# Reading a nanobody interface on a response regulator, one substitution at a time

Our target was a response regulator, and the binder was a nanobody, each numbered sequentially along its own chain.

Target sequence: MMKILIVEDNPVNLELFQDLIELEGYEVVSAFTGHEAIEKAKREMPDIILMDIQLPEMDGWETTKILKKTPETRAIPIIALTAHAMEGDREKALDLGCDSYISKPINTRTFISDIKKVLSSSPAFDED

Starting nanobody sequence: QVQLVESGGGLVQVGGSLRLSCVVSGSSISGYDMGWYRQAPGKRREMVADIQPDGKADYAGSVKGRFTISRDNAKKTSYLQMNNVKPEDTGVYYCRLAIRRQYWGQGTQVTVSS

Folding the sequences together gives this model.
Amino acid sequence: MMKILIVEDNPVNLELFQDLIELEGYEVVSAFTGHEAIEKAKREMPDIILMDIQLPEMDGWETTKILKKTPETRAIPIIALTAHAMEGDREKALDLGCDSYISKPINTRTFISDIKKVLSSSPAFDED
Amino acid sequence: QVQLVESGGGLVQVGGSLRLSCVVSGSSISGYDMGWYRQAPGKRREMVADIQPDGKADYAGSVKGRFTISRDNAKKTSYLQMNNVKPEDTGVYYCRLAIRRQYWGQGTQVTVSS
């Protein structure tokens, strides 16, 4: 069973992302802050994290940095979600070890396939 | 398909030693973190030890100095050497392999008797 942690403070975006992911048959865990994201990543051990970079308090860059240094979570792939594709943001995501990057607003036609590319090319993920 | 199979669990006396093994099939382990986690009845799964591809290990404070994690990439195997075991070490021990997703074994029971 694939489990995805969504880190997003906007409830409308969260509901959209959650609906698309659950329709694919994946389990969703959600976090509204970077602190909550770190706690839930350690507890739930998700297969992938969708990280909204623009979070209140602790931003998504700092949250990503902590996750990539923590033994329990450092191997979990992280997709950065950002409001627009600024050149500096892409480079910063790569420097911090993010596996991919998605611009908001998301394209609902490609959102799941973008996630699947990070997870695997293996058919086994589709059978769960 | 990636599969992890733990072995070596069983009954061990307080103060004794036990060695757990985790054999991976369906993937190389050379580039990936491996770990050991445990779950006591009624408790959540917790990290015991983690080992990076280069051999750098991290341990939970409760086992540091008593347990040693190691890996043999050629045999696709991770080991957990448990020394000076205590009653609180009782639980199901799970092997973890972190590729693009989390792969877990089915677990092996360790019971520490007084």

The structures and the outcomes here were all computed: each effect comes from an interface score given by a structure prediction model, and no experiment has confirmed any of them.

## D33->L with Q52->E

Let's start with a pair. It was D33->L in CDR1 and Q52->E in CDR2 that were evaluated together, and the resulting variant was predicted to be a far looser binder of the target than the starting design. In that design, binder D33 formed a salt bridge with target R74, and binder Q52 packed against the same arginine. The model gave no dependable placement for L33 or E52, so their new contacts can't be read. Leucine has no charge to offer R74, which may be part of the story, but the pair doesn't separate the two effects. The starting design remained the current lead.

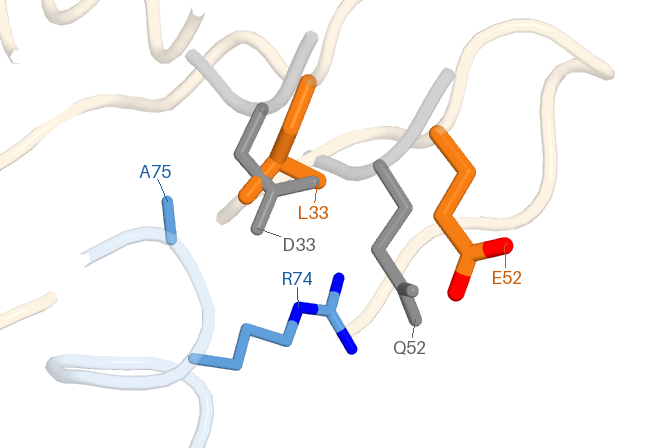
D33->L and Q52->E near target residues R74 and A75, with the old side chains in gray, the new ones in orange and the target's residues in blue. Only one of the repeated predictions is pictured each time, with dashes for its possible hydrogen bonds; the description keeps to bonds found in a majority of the models.

## R96->W

Once R96->W was introduced in CDR3, the nanobody became a much weaker binder by prediction. Binder R96 had been doing two jobs: packing against target M45, and using its side chain to hydrogen-bond to the backbone of target E72. The pose of W96 was too uncertain to show what replaced them. Tryptophan is large and aromatic but can't reproduce arginine's charge, a plausible reason for the loss. R96 stayed in the lead.

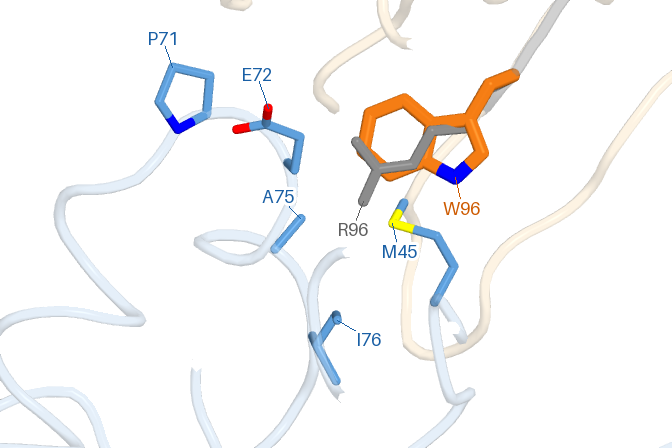
R96->W laid onto the earlier design's pose, with target residues M45, P71, E72, A75 and I76.

## A98->L

Introducing A98->L, also in CDR3, was predicted to lower binding to the target by a large margin. This one is instructive because the original residue did so little: binder A98 made only marginal contact with target A75. The new leucine had no reliable modelled position. Our inference is that the extra bulk was poorly tolerated here, though no contact shows that directly. We kept the alanine.

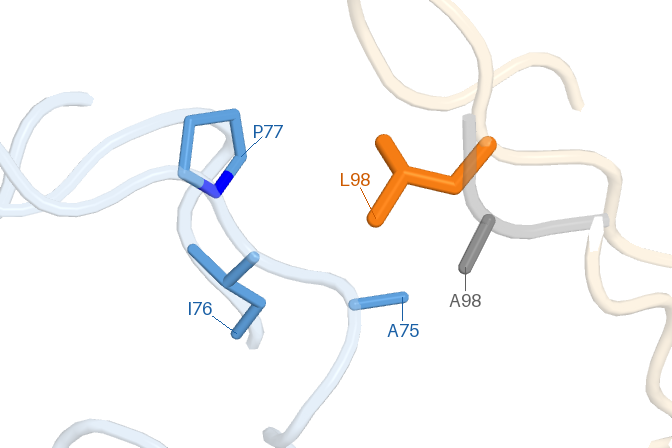
A98->L beside target residues A75, I76 and P77.

## R96->W with A98->W

Next came two tryptophans in CDR3, R96->W and A98->W. With both in place, the nanobody plausibly bound the target far worse, according to the model. The starting contacts were the ones we have just met: R96 against M45 and the backbone of E72, and A98 lightly touching A75. Neither tryptophan was placed with confidence. R96->W had already scored far worse alone, so this variant can't tell us what A98->W added. The current lead was still the starting design.

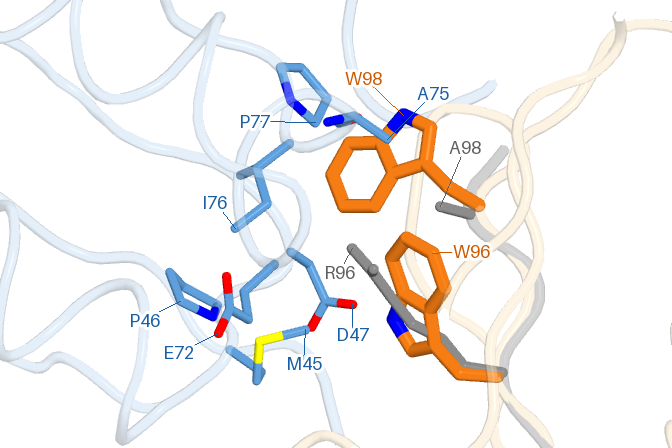
R96->W and A98->W laid onto the earlier design's pose, with target residues including M45, E72, A75 and P77.

## R100->V with Y103->Q

Further along CDR3, R100->V was combined with Y103->Q. The predicted affinity showed a steep decline from the current lead. Before the change, binder R100 packed against target L119, while binder Y103 had only slight contact with target F125. The model offered no trustworthy contacts for V100 or Q103. Valine is shorter than arginine and uncharged, and glutamine lacks tyrosine's aromatic ring, so either change could have mattered; the pair leaves that open. Neither was carried forward.

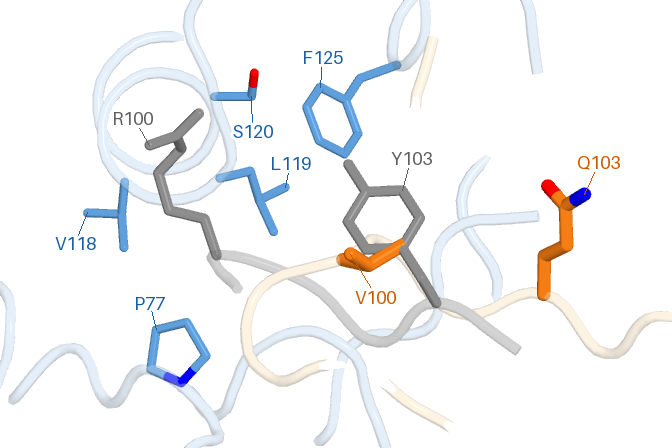
R100->V and Y103->Q laid onto the earlier design's pose, with target residues including P77, V118, L119 and F125.

## R101->Y

In our computational screen, R101->Y was predicted to weaken binding greatly. Binder R101, in CDR3, packed on target M2 and D47. Tyrosine is also a large side chain, so one might have guessed it would fill the same space, but Y101 had no confident placement. It lacks arginine's positive charge, yet the contacts don't establish that as the cause. The lead kept R101.

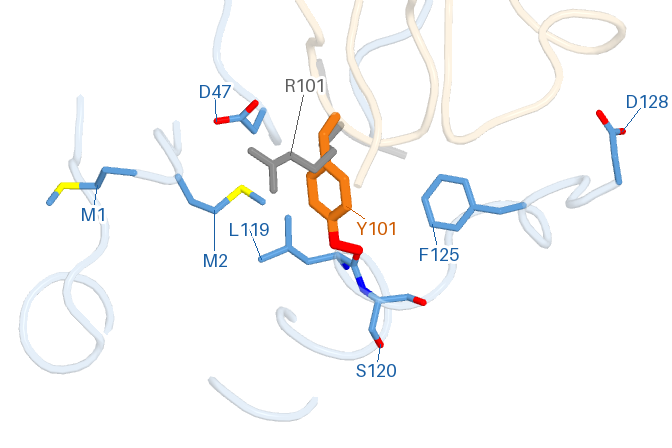
R101->Y with target residues including M2, D47, L119 and F125.

## R100->K

It was R100->K that was evaluated next, and the resulting variant was predicted to be a looser binder of the target than the current lead, a plain drop this time and not a collapse. Here the pose was readable. Binder K100 formed a salt bridge with target D99 and packed on target S121, but the former packing against L119 was gone, as was R101's packing on D47. Keeping the positive charge was apparently not enough to make up for those losses. Arginine stayed at position 100.

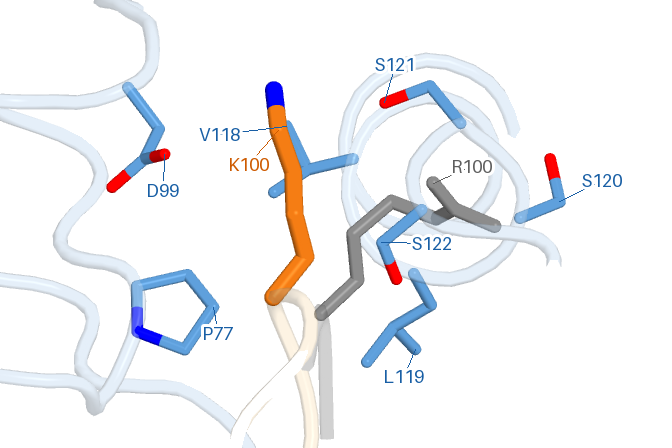
R100->K with target residues including D99, L119 and S121.

## Q52->Y with R100->N

Once Q52->Y in CDR2 and R100->N in CDR3 were introduced together, the nanobody became a far weaker binder in the model's estimate. Binder Q52 had packed against target R74, and binder R100 against target L119. Neither replacement had a pose we could lean on. Asparagine is shorter than arginine and carries no charge, a possible contributor, but the tyrosine changed at the same time. The current lead was untouched.

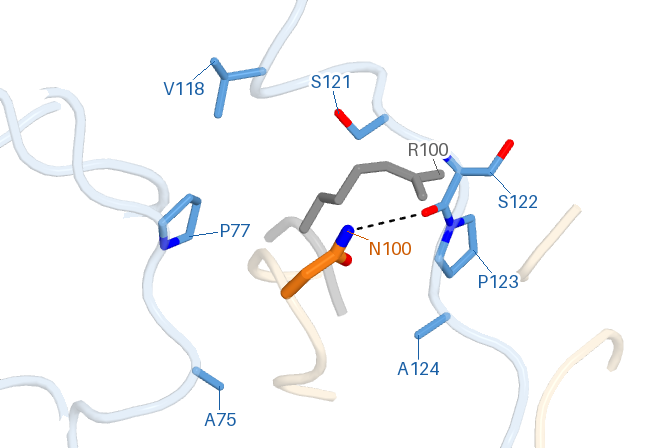
The R100->N substitution with target residues including P77, V118, S121 and S122.

## D33->P with A98->S

Introducing D33->P in CDR1 along with A98->S in CDR3 was predicted to lower binding to the target severely. The proline took away the acidic group that had paired with target R74. The serine replaced an alanine that made only slight contact with target A75. Neither new residue was confidently positioned. Losing the charge at 33 is a reasonable suspect, but this variant can't clear the serine. Both original residues were retained.

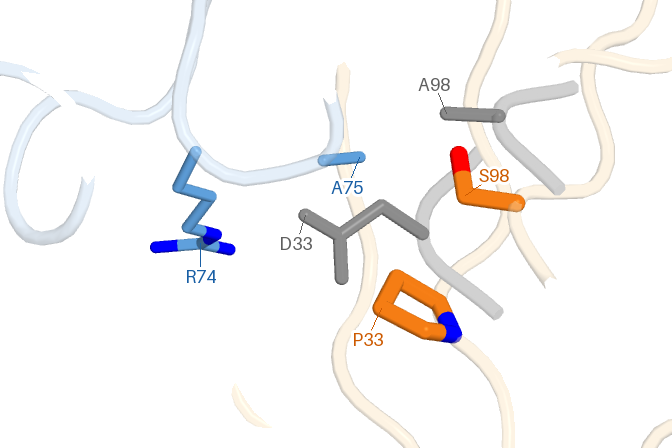
D33->P and A98->S beside target residues R74 and A75.

## D50->S

Then we turned to CDR2. With D50->S in place, the nanobody plausibly bound the target worse, again by a plain margin in the prediction. Binder D50 had packed on target P71 and formed a salt bridge with target R74. Binder S50 kept a hydrogen bond to R74, but a neutral serine can't supply the salt bridge. Elsewhere, binder V2 picked up packing on P123 and M47 picked up packing on P71, while R96 lost its hydrogen bond to the backbone of E72. Those gains seemingly didn't cover the losses, and D50 stayed.

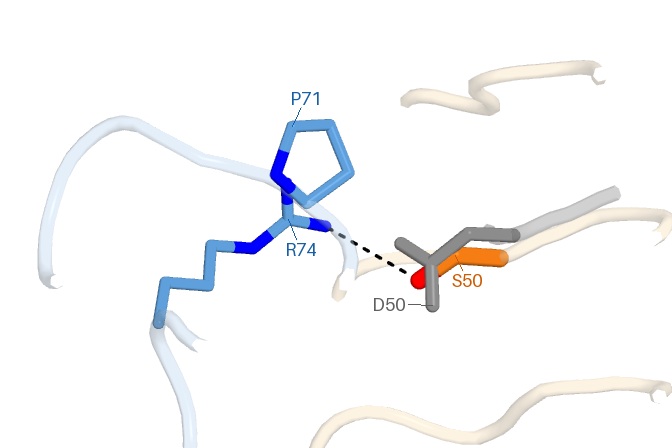
D50->S with target residues P71 and R74.

## D33->E

Back to CDR1, with D33->E, the gentlest change yet at this position. The predicted affinity again showed a large decline from the current lead. Glutamate keeps the negative charge that binder D33 used to pair with target R74, but it is one carbon longer, and E33 had no dependable pose. So charge alone did not appear to satisfy this site; the length of the side chain may matter too. Aspartate remained.

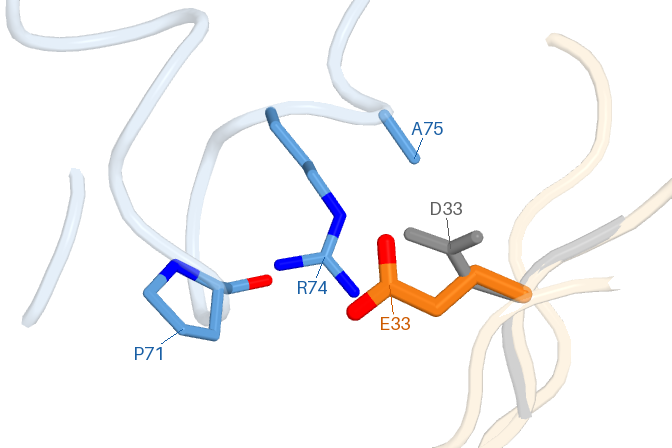
D33->E laid onto the earlier design's pose, with target residues P71, R74 and A75.

## R101->P

In our computational screen, R101->P was predicted to strengthen binding greatly. Binder P101 still packed on target M2 and D47, as R101 had. Around it, R100 gained a hydrogen bond from its backbone to S122, and Q102 gained one from its side chain to the backbone of M45. Proline is a rigid residue, so it may have helped hold this stretch of CDR3 in a useful shape, though that is only an inference. This variant became the current lead, and P101 was carried forward.

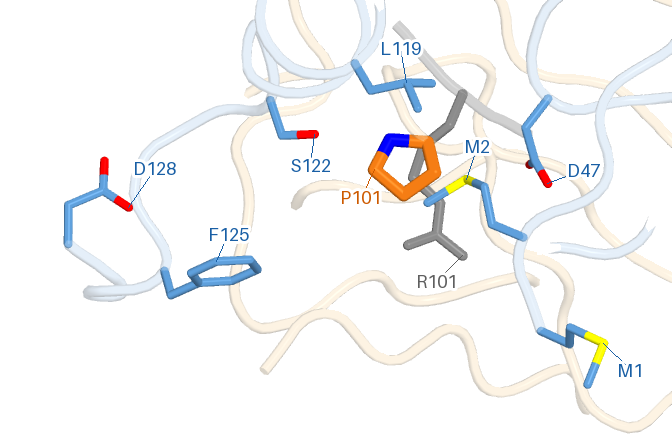
R101->P with target residues including M2, D47, L119 and S122.

## D33->R

It was D33->R that was evaluated on the new lead, and the resulting variant was predicted to be a far looser binder of the target. The substitution swapped the acidic partner of target R74 for a basic residue. R33 had no confident pose, but placing positive charge where a salt bridge to an arginine had been would be expected to cause repulsion. The lead, with D33 and P101, stood.

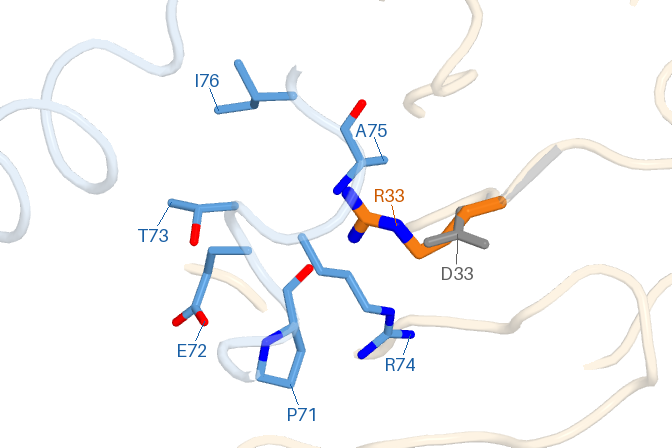
D33->R laid onto the earlier design's pose, with target residues including P71, E72, R74 and A75.

## Q52->R with I99->A

Once Q52->R in CDR2 and I99->A in CDR3 were introduced, the nanobody became a tighter binder by prediction, a plain gain. The contacts don't explain it well. Binder R52 still packed on target R74, but now with two like charges close together. A99 gave up I99's slight contact with S122 and P123, and R100 lost its backbone hydrogen bond to S122. We can't say which substitution helped. Both were carried forward with P101 into the new lead.

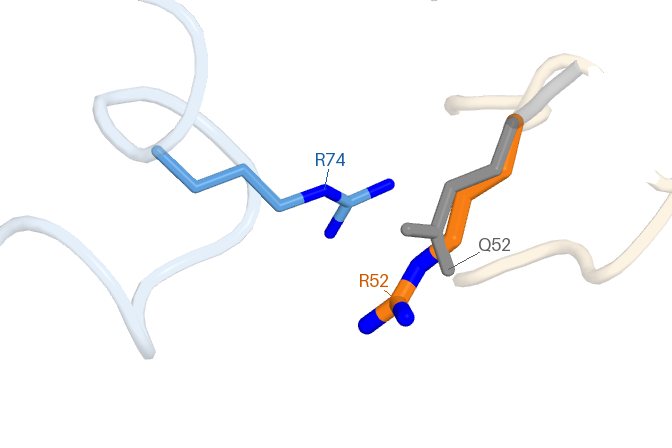
The Q52->R substitution beside target residue R74.

## D58->Q with A98->M

Introducing D58->Q in CDR2 and A98->M in CDR3 was predicted to lower binding to the target by a large margin. Binder Q58 still packed on target P71, but the salt bridge from D58 to R74 was gone, as expected for a neutral side chain. Binder M98 did pack on A75, while M47 lost its packing on P71. The missing charge pair is a likely contributor, but the two substitutions weren't separated. The lead kept D58 and A98.

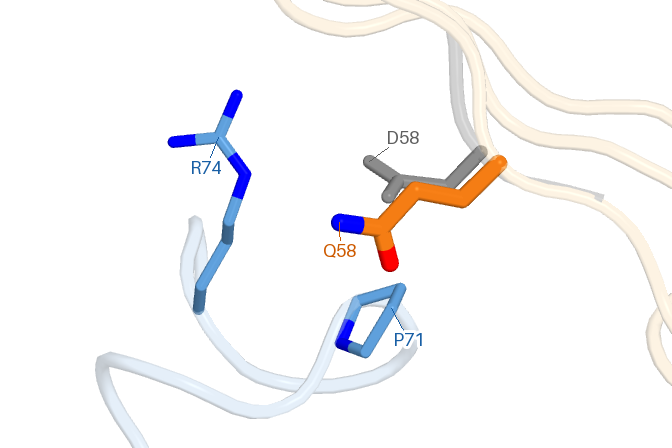
The D58->Q substitution with target residues P71 and R74.

## The final design

The overall best was therefore the lead carrying Q52->R, I99->A and R101->P, predicted to be a far better binder than the starting design.

Final nanobody sequence: QVQLVESGGGLVQVGGSLRLSCVVSGSSISGYDMGWYRQAPGKRREMVADIRPDGKADYAGSVKGRFTISRDNAKKTSYLQMNNVKPEDTGVYYCRLAARPQYWGQGTQVTVSS

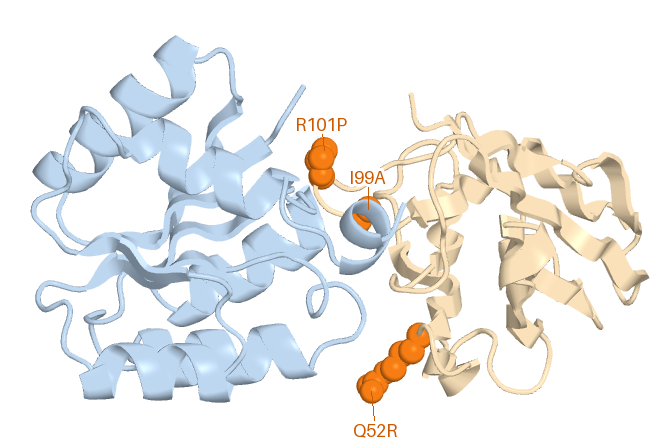
The whole final complex, with the target in pale blue, the binder in pale orange and the side chains that differ from the start as orange spheres.

## What this target wants from a binder

The predictions favor a cluster of acidic residues facing target R74: D33, D50 and D58. Position 33 was the strictest, since leucine, proline, glutamate and arginine all scored far worse there, although two of those came with a second substitution. Serine at 50 cost less. Glutamine at 58 was tested only alongside A98->M, so its own cost is uncertain.

In CDR3, the predictions favor arginine at 96, which reaches M45 and the backbone of E72, and arginine at 100, which in the final model packed on P77 and L119 and paired with D99. Lysine at 100 was the milder loss; valine and asparagine fell further, each in company. Position 101 favored proline over arginine, and tyrosine did badly.

Position 98 is best left as a small alanine: leucine alone scored far worse, and no combination that changed it did well. Position 52 is the puzzle. Arginine there came with a predicted gain despite sitting near R74, but I99->A arrived with it, so that lesson should be held loosely.